Client: Which surface of the target does this nanobody cover?

Consultant: The target is a bacterial DUF4375 domain-containing protein. The nanobody lies across several helices and a neighbouring stretch of strands, where acidic side chains are interspersed with aromatic and aliphatic ones. All structures here are computed rather than measured, as is every verdict on whether a mutation helps, harms or preserves binding.

Client: The target's sequence is: MNLELNNKQFRRLLDLVYIGNWILNSTRGEQRFADYDEVESLVFGKALMEGMPALAEIYHGEIVPSQAFVEGGIHEAIMEYENNVFFDILAEDLARRDMDDAPIDESNYDELASRIDAYISEFEEHGTDNILVDIDIP

The starting nanobody is: EVKLVESGGGLVQPGGSLRLSCAASGSSVRFEIMGWYRQTPGKQRDLVADILLLGTTNYGDSVKGRFTISRDNTKNTVYLQMNSLKPEDTAVYYCYGLVYKAHDYWGQGTQVTVSS

Computed backbone of the complex, before any changes:
């Protein structure tokens, strides 16, 4: 199988592969999906062959994204995504719970939107400061 | 560049407590694993504790039940609460970070001494 990419497209492919594998594997500890790691190694290995040696390196016999690559801003993009979606997802979950998880239609859509906006405003001003969870924390 | 900086080491009596902190500075990276290793002269580094991004923890057998690891992902900081300290806990404690399957980062180490 062959895929023709120019250098700009290939550079974006490295970012996509890294982010994809990060999402799939970074939370799994010893239960990593090895086949995604293999695809990542193949793609980053091409960077060495195509005159981009700063983007890949060899670690214990495997080709991996380089230290320069991982420090060069890709994690800022990952963190930005996390920040953008965390409070939005929480606000919608809370608003729907306040409405007893009723199916949403034209008769209650404005109420859902209003409750979501209220939670978003709370989180924008106070973050998690006013959230209380009834658990025993040591 | 990314640097790990430890703090909180020192001298404490047996049965006492210490809290170690390690903060990452420099480039913004997300650590898959953060943790602590310790080393006495003439021996290899041993795992004390580590903690994965979502909070799964692992402890060395000799510290389980006495030490607690935690992390604050928003500050890129890992903590080690050490209780019921014993003379055999005396060592240089090293902060450890794994950004992604391959990129290990180590702090400079902080001395912990437990003696009467």

Consultant: Numbering runs sequentially along each chain, with no antibody scheme. Each mutant is made from and compared with the template, meaning the best design so far.

Client: True or false: Y100H/K101R binds less tightly than the starting template.

Consultant: False; it is predicted to bind more tightly, and becomes the template. In CDR3, H100 keeps tyrosine's hydrogen bond to target E40 and rests against Y18, N21 and W22. Lysine at 101 pairs with target D37, while arginine's broader charged group also reaches E40 and E62 and hydrogen-bonds to S41. That plausibly suits this acidic patch, though either mutation could supply the gain.

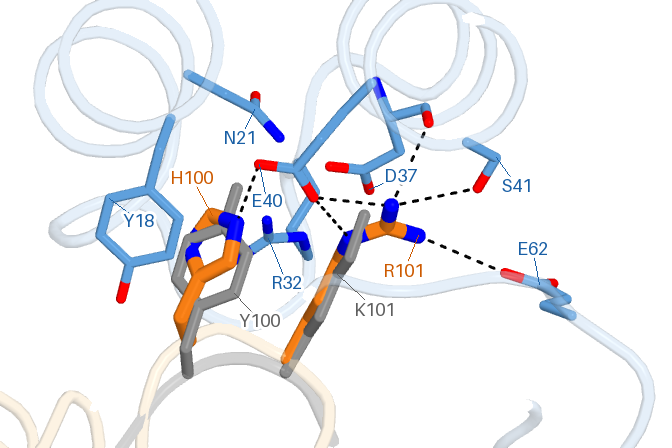
Y100H/K101R, with old side chains gray, new ones orange, and target Y18, N21, R32, D37, E40, S41 and E62 blue. Throughout, dashed lines are the polar contacts of just the one model drawn; some don't hold up in repeat predictions, and the text doesn't count them.

Client: Is R101E/A102P likely to make the binder stickier?

Consultant: No, it is predicted to be far less sticky. The mutant has no reliable placement, so its contacts are unknown. Glutamate would face target D37, E40 and E62, presumably turning attraction into repulsion. Proline, replacing an alanine against target Y59 and V64, cannot be judged separately here.

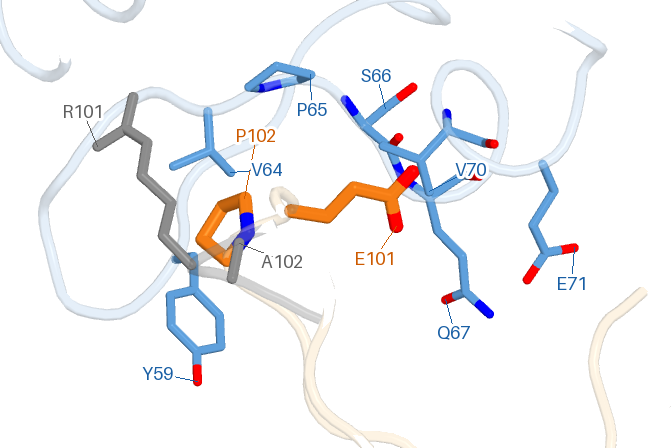
R101E/A102P laid onto the template's pose, near target Y59, V64, P65 and Q67.

Client: Is V29N/Y105H likely to strengthen binding?

Consultant: No, the prediction is weaker binding. In CDR1, N29 still touches target E71 and H75, but puts a polar amide where valine is hydrophobic. In CDR3, Y105 lies against target Q67 and hydrogen-bonds to E71, whereas the shorter histidine hardly reaches either. Binder R30 also loses its backbone hydrogen bond to target H75. Either mutation may be responsible.

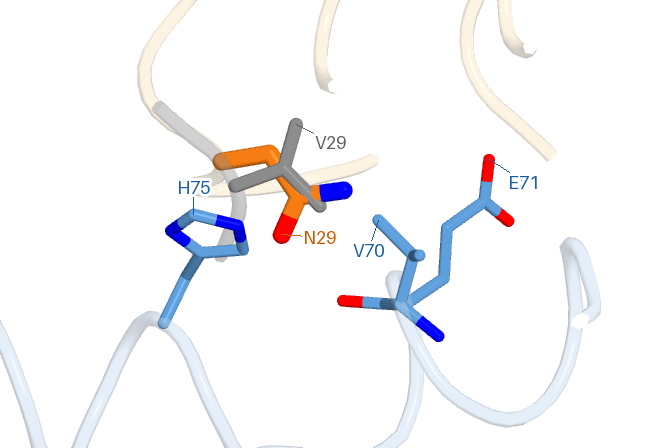
V29N beside target V70, E71 and H75.

Client: Would swapping the template for V99S/A102E improve our hit?

Consultant: No, it is a large predicted setback, with no dependable binding arrangement. In the template, V99 covers target V70 and H75, and A102 meets Y59 and V64. Serine offers less hydrophobic surface, and glutamate brings negative charge toward an acidic target, so both could hurt.

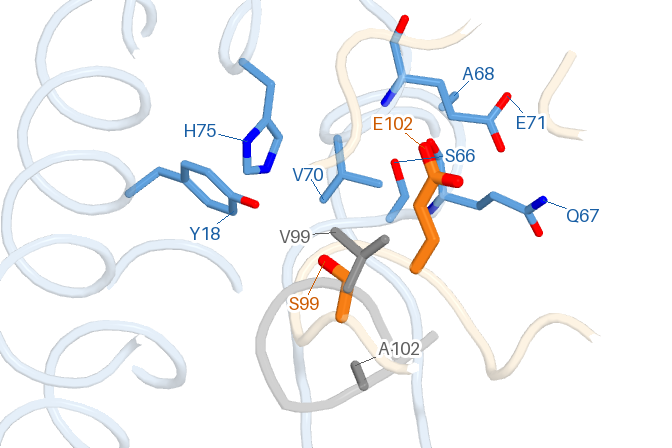
V99S/A102E laid onto the template's pose, near target Q67, V70, E71 and H75.

Client: True or false: S28L/D104N binds less tightly than the template.

Consultant: False; computed binding is roughly equal, and the template stays. In CDR1, leucine settles against target E76 and M79, which serine only grazes. In CDR3, N104 retains aspartate's hydrogen bond to target Y59 but not its packing. Binder H100 also loses contact with target N21 and W22, so gains and losses may cancel.

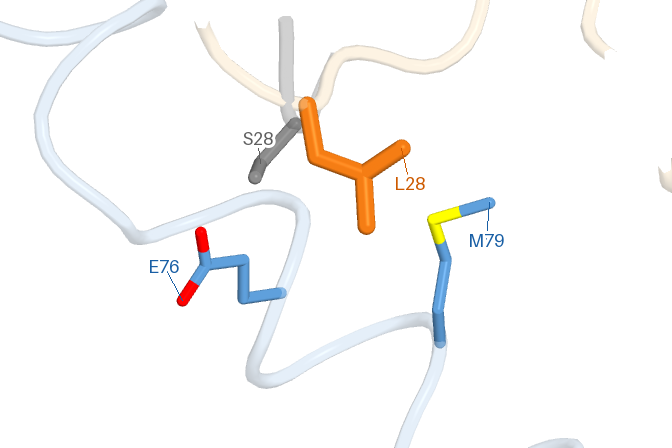
S28L beside target E76 and M79.

Client: Should E32L/Y105H make the binder stickier?

Consultant: No, it is expected to be less sticky. The binder's E32, in CDR1, forms a salt bridge with the target's R32 and touches W22 and S26. Leucine keeps only the S26 contact. H105 hydrogen-bonds to target E71 this time but lacks tyrosine's packing against Q67. The lost salt bridge is a plausible cost, although Y105H now appears in two weaker mutants.

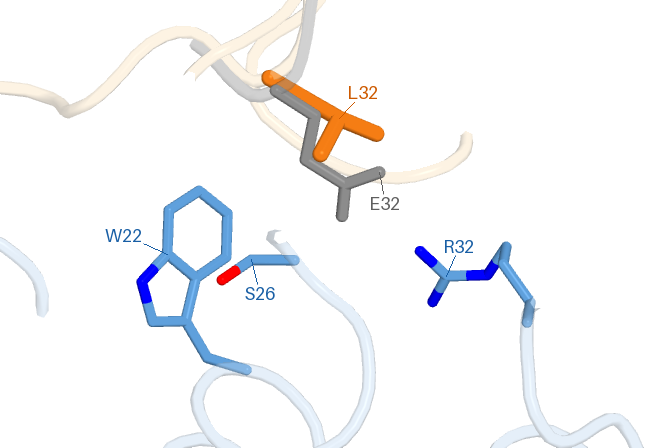
E32L beside target W22, S26 and R32.

Client: Is S28V/A102V likely to strengthen binding?

Consultant: No, it is predicted to be neutral, and is not adopted. V28 reaches target E76 and M79, while V102 meets the same Y59 and V64 as alanine. Binder H100 again slips from target N21 and W22. Both sites appear to accept a branched hydrophobic side chain, with no net benefit from this pair.

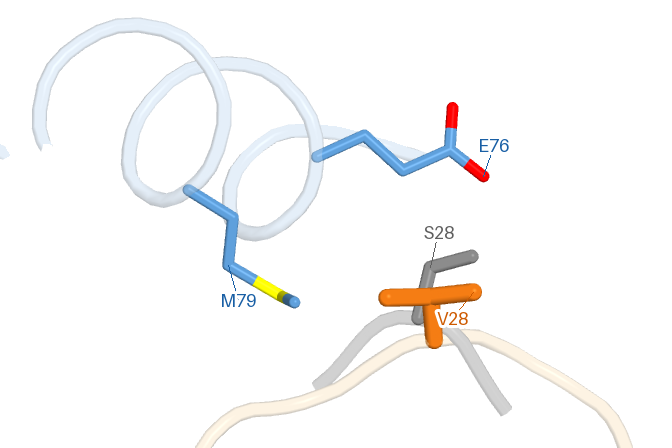
S28V beside target E76 and M79.

Client: Would moving to R101K/A102P improve our hit?

Consultant: No, it is modelled as a lateral change, so the template stands. Proline keeps alanine's contacts with target Y59 and V64. Lysine gives up arginine's salt bridges and merely brushes target V64, so the contacts don't explain the tie. Perhaps positive charge near the acidic patch matters more than exact pairing. Since proline is tolerated here, glutamate becomes the likelier culprit in R101E/A102P.

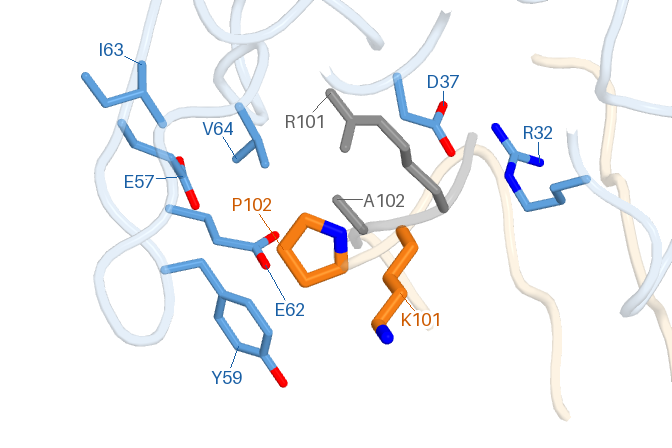
R101K/A102P among target R32, D37, Y59, E62 and V64.

Client: True or false: L53I/R101H binds less tightly than the template.

Consultant: True, its predicted binding is weaker. H101 touches target R32 but makes none of arginine's salt bridges to D37, E40 and E62. Histidine is shorter and mostly uncharged, which fits a preference for positive charge here. In CDR2, position 53 shifts from target W22 to T27, and that may contribute too.

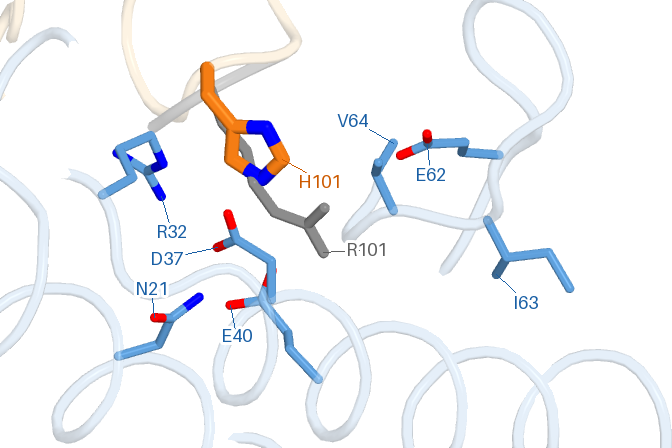
R101H among target R32, D37, E40 and E62.

Client: Is R30H/R101V likely to be stickier toward the target?

Consultant: No, it is computed to be much less sticky, and no trustworthy complex emerges. In the template, CDR1's R30 lies along target W22, H75 and M79 and pairs with E82. Replacing both arginines removes positive charge from separate acidic areas, which could explain the drop without showing which matters more.

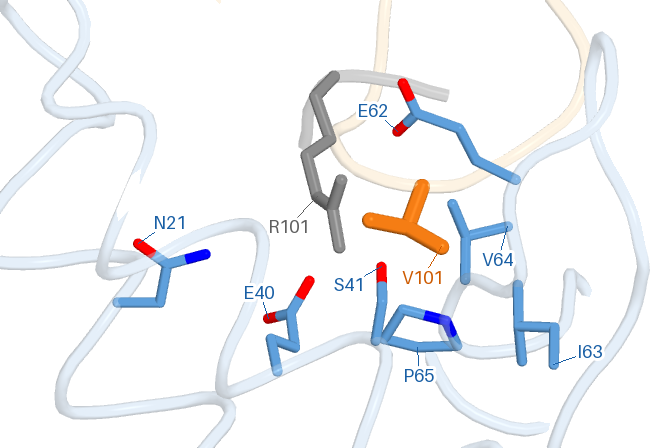
R101V laid onto the template's pose, near target E40, S41, E62 and V64.

Client: Is S28V/R30Q likely to strengthen binding?

Consultant: Yes, stronger binding is predicted, and this mutant becomes the template. V28 rests on target E76, which serine scarcely reaches. Q30 preserves arginine's packing against target W22 and M79, and hydrogen-bonds to H75 and E82, so a neutral amide seems to serve without the salt bridge. The earlier tie for S28V/A102V points toward R30Q, but neither mutation is tested alone.

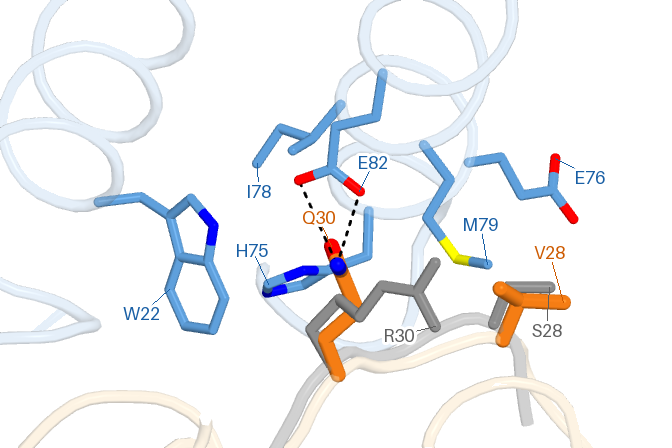
S28V/R30Q beside target W22, H75, E76, M79 and E82.

Client: Would swapping this template for L54F/R101L improve our hit?

Consultant: No, the prediction is a major setback, with the nanobody sitting differently. In CDR2, L54 touches target T27, whereas phenylalanine finds no lasting partner. L101 ends up against target G73 and I74, away from arginine's acidic partners. Leucine cannot form salt bridges, which may release the loop, though the bulkier F54 could share the blame.

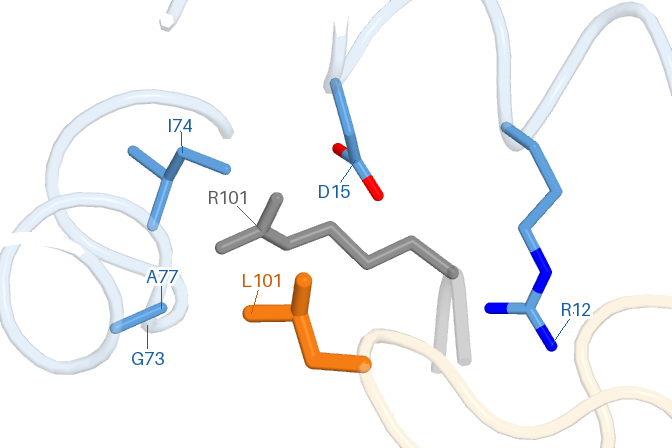
R101L with the template laid onto the mutant's pose, near target R12, D15, G73, I74 and A77.

Client: True or false: V99R/H103L binds less tightly than the template.

Consultant: True, it is predicted to bind far less tightly. R99 keeps contact with target V70 and gains a salt bridge to E71, though it leaves H75. Nearby in CDR3, H103 hydrogen-bonds to target E57 and the backbone of P65 and Q67, while leucine only touches V64. Losing that polar network may outweigh the new bridge, or arginine may fit valine's site poorly.

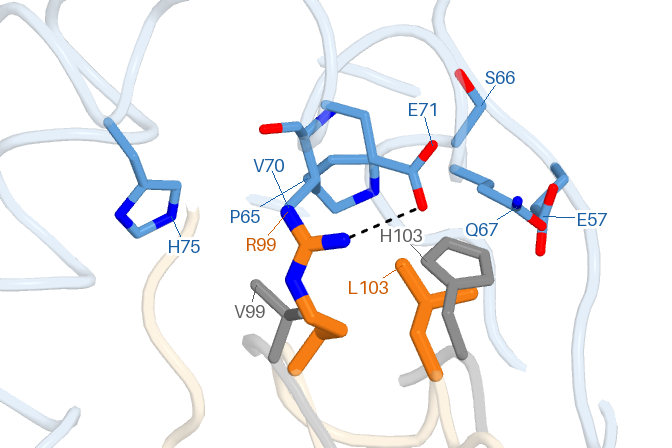
V99R/H103L among target E57, P65, Q67, V70, E71 and H75.

Client: Is S27D/A102S likely to make the binder stickier?

Consultant: No, expected binding is about unchanged, and the template remains. In CDR1, D27 touches target E71 as serine does, now placing like charges close together. S102 keeps target V64 but loses Y59. These look like small penalties, yet the pair is tolerated, suggesting some latitude at both positions.

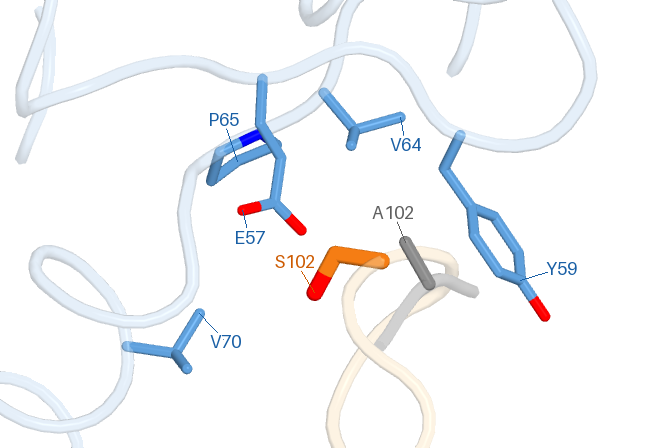
A102S beside target E57, Y59, V64 and P65.

Client: Should V28S/H100D strengthen binding?

Consultant: No, it is predicted to weaken binding greatly, and the mutant cannot be placed with confidence. Aspartate would remove the ring nestled against target Y18 and W22 and set a negative charge beside E40. Serine gives up valine's packing on target E76, but earlier templates manage with S28, so H100D is the stronger suspect.

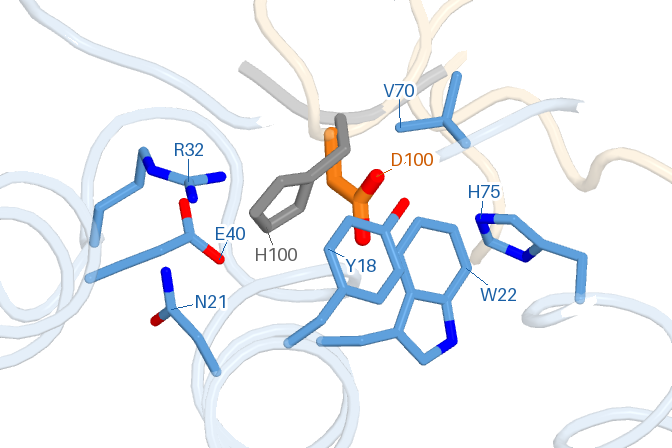
H100D laid onto the template's pose, near target Y18, N21, W22 and E40.

Client: Would V28R/L98P be an improvement on the template?

Consultant: No, it is a severe computed setback. R28 trades valine's contact with target E76 for M79, forming no salt bridge. In CDR3, L98 only skims target Y59, and proline has no consistent contact. Such small changes don't explain the drop. Proline restricts the backbone and lacks an amide hydrogen, so it might disturb the support for the loop.

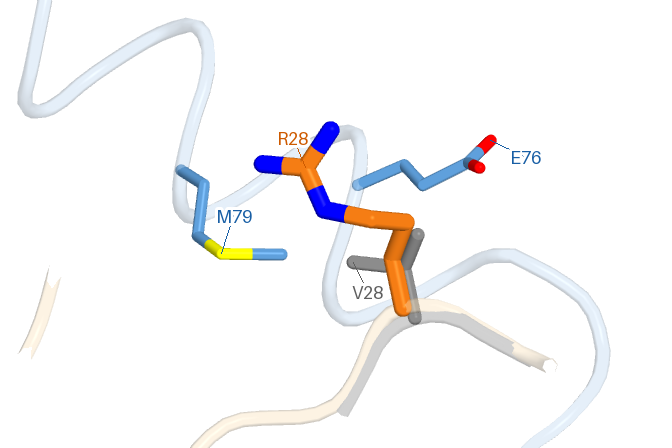
V28R beside target E76 and M79.

Client: True or false: V28D/A102S binds less tightly than the template.

Consultant: True, modelled binding is weaker. D28 touches target E76 and M79, but unlike valine it brings a negative charge next to E76. S102 retains target Y59 and V64 and adds a hydrogen bond to the backbone of P65, while binder E1 loses its backbone hydrogen bond to target E71. Since A102S is tolerated alongside S27D, repulsion at 28 is the likelier cause.

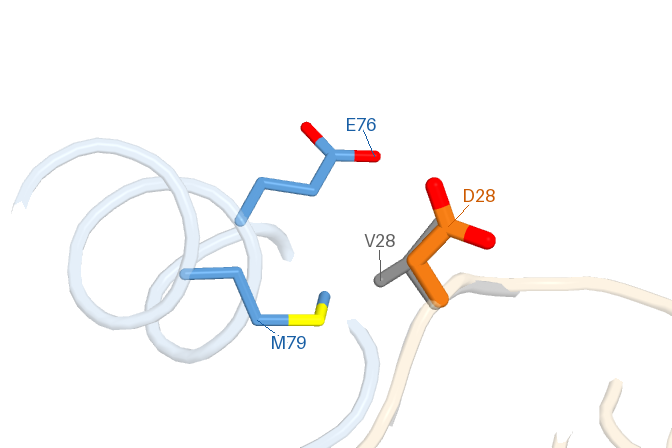
V28D beside target E76 and M79.

Client: Which design comes out best overall?

Consultant: The one carrying S28V/R30Q/Y100H/K101R. It is predicted to bind far better than the starting nanobody, with moderate confidence in the modelled interface. Its sequence is: EVKLVESGGGLVQPGGSLRLSCAASGSVVQFEIMGWYRQTPGKQRDLVADILLLGTTNYGDSVKGRFTISRDNTKNTVYLQMNSLKPEDTAVYYCYGLVHRAHDYWGQGTQVTVSS

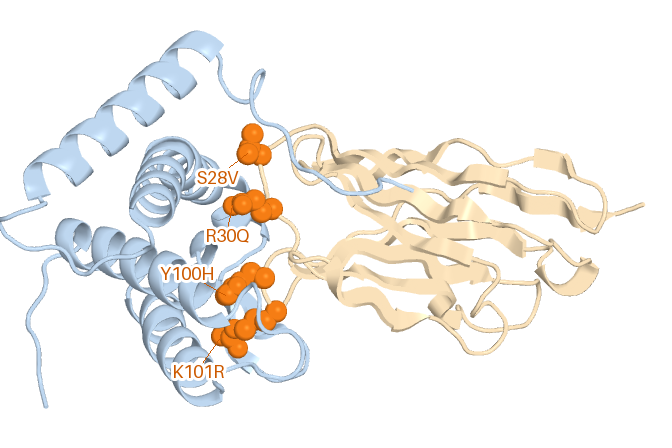
The whole final complex, with the target pale blue, the binder pale orange and side chains that differ from the start as orange spheres.

Client: What does this target want from a binder?

Consultant: The predictions favor an interface carried by CDR3, although paired mutations make each assignment an inference. Position 101 wants a positive side chain facing target D37, E40 and E62, with arginine making the fullest contacts. Position 100 suits a ring that lies against target Y18 and hydrogen-bonds to E40. Around these, the favored choices are a compact hydrophobic residue at 99, a hydrogen-bonding histidine at 103 and tyrosine at 105.

In CDR1, the predictions favor glutamine at 30 against target W22, M79 and E82, glutamate at 32 opposite the target's R32, and an uncharged residue at 28. Binder position 102 is permissive, accepting alanine, valine, proline or serine.

They argue against acidic residues at binder positions 28, 100 and 101, and possibly 102. Also avoid removing the charge at 101, stripping the polar side chain from 103, or placing proline at 98.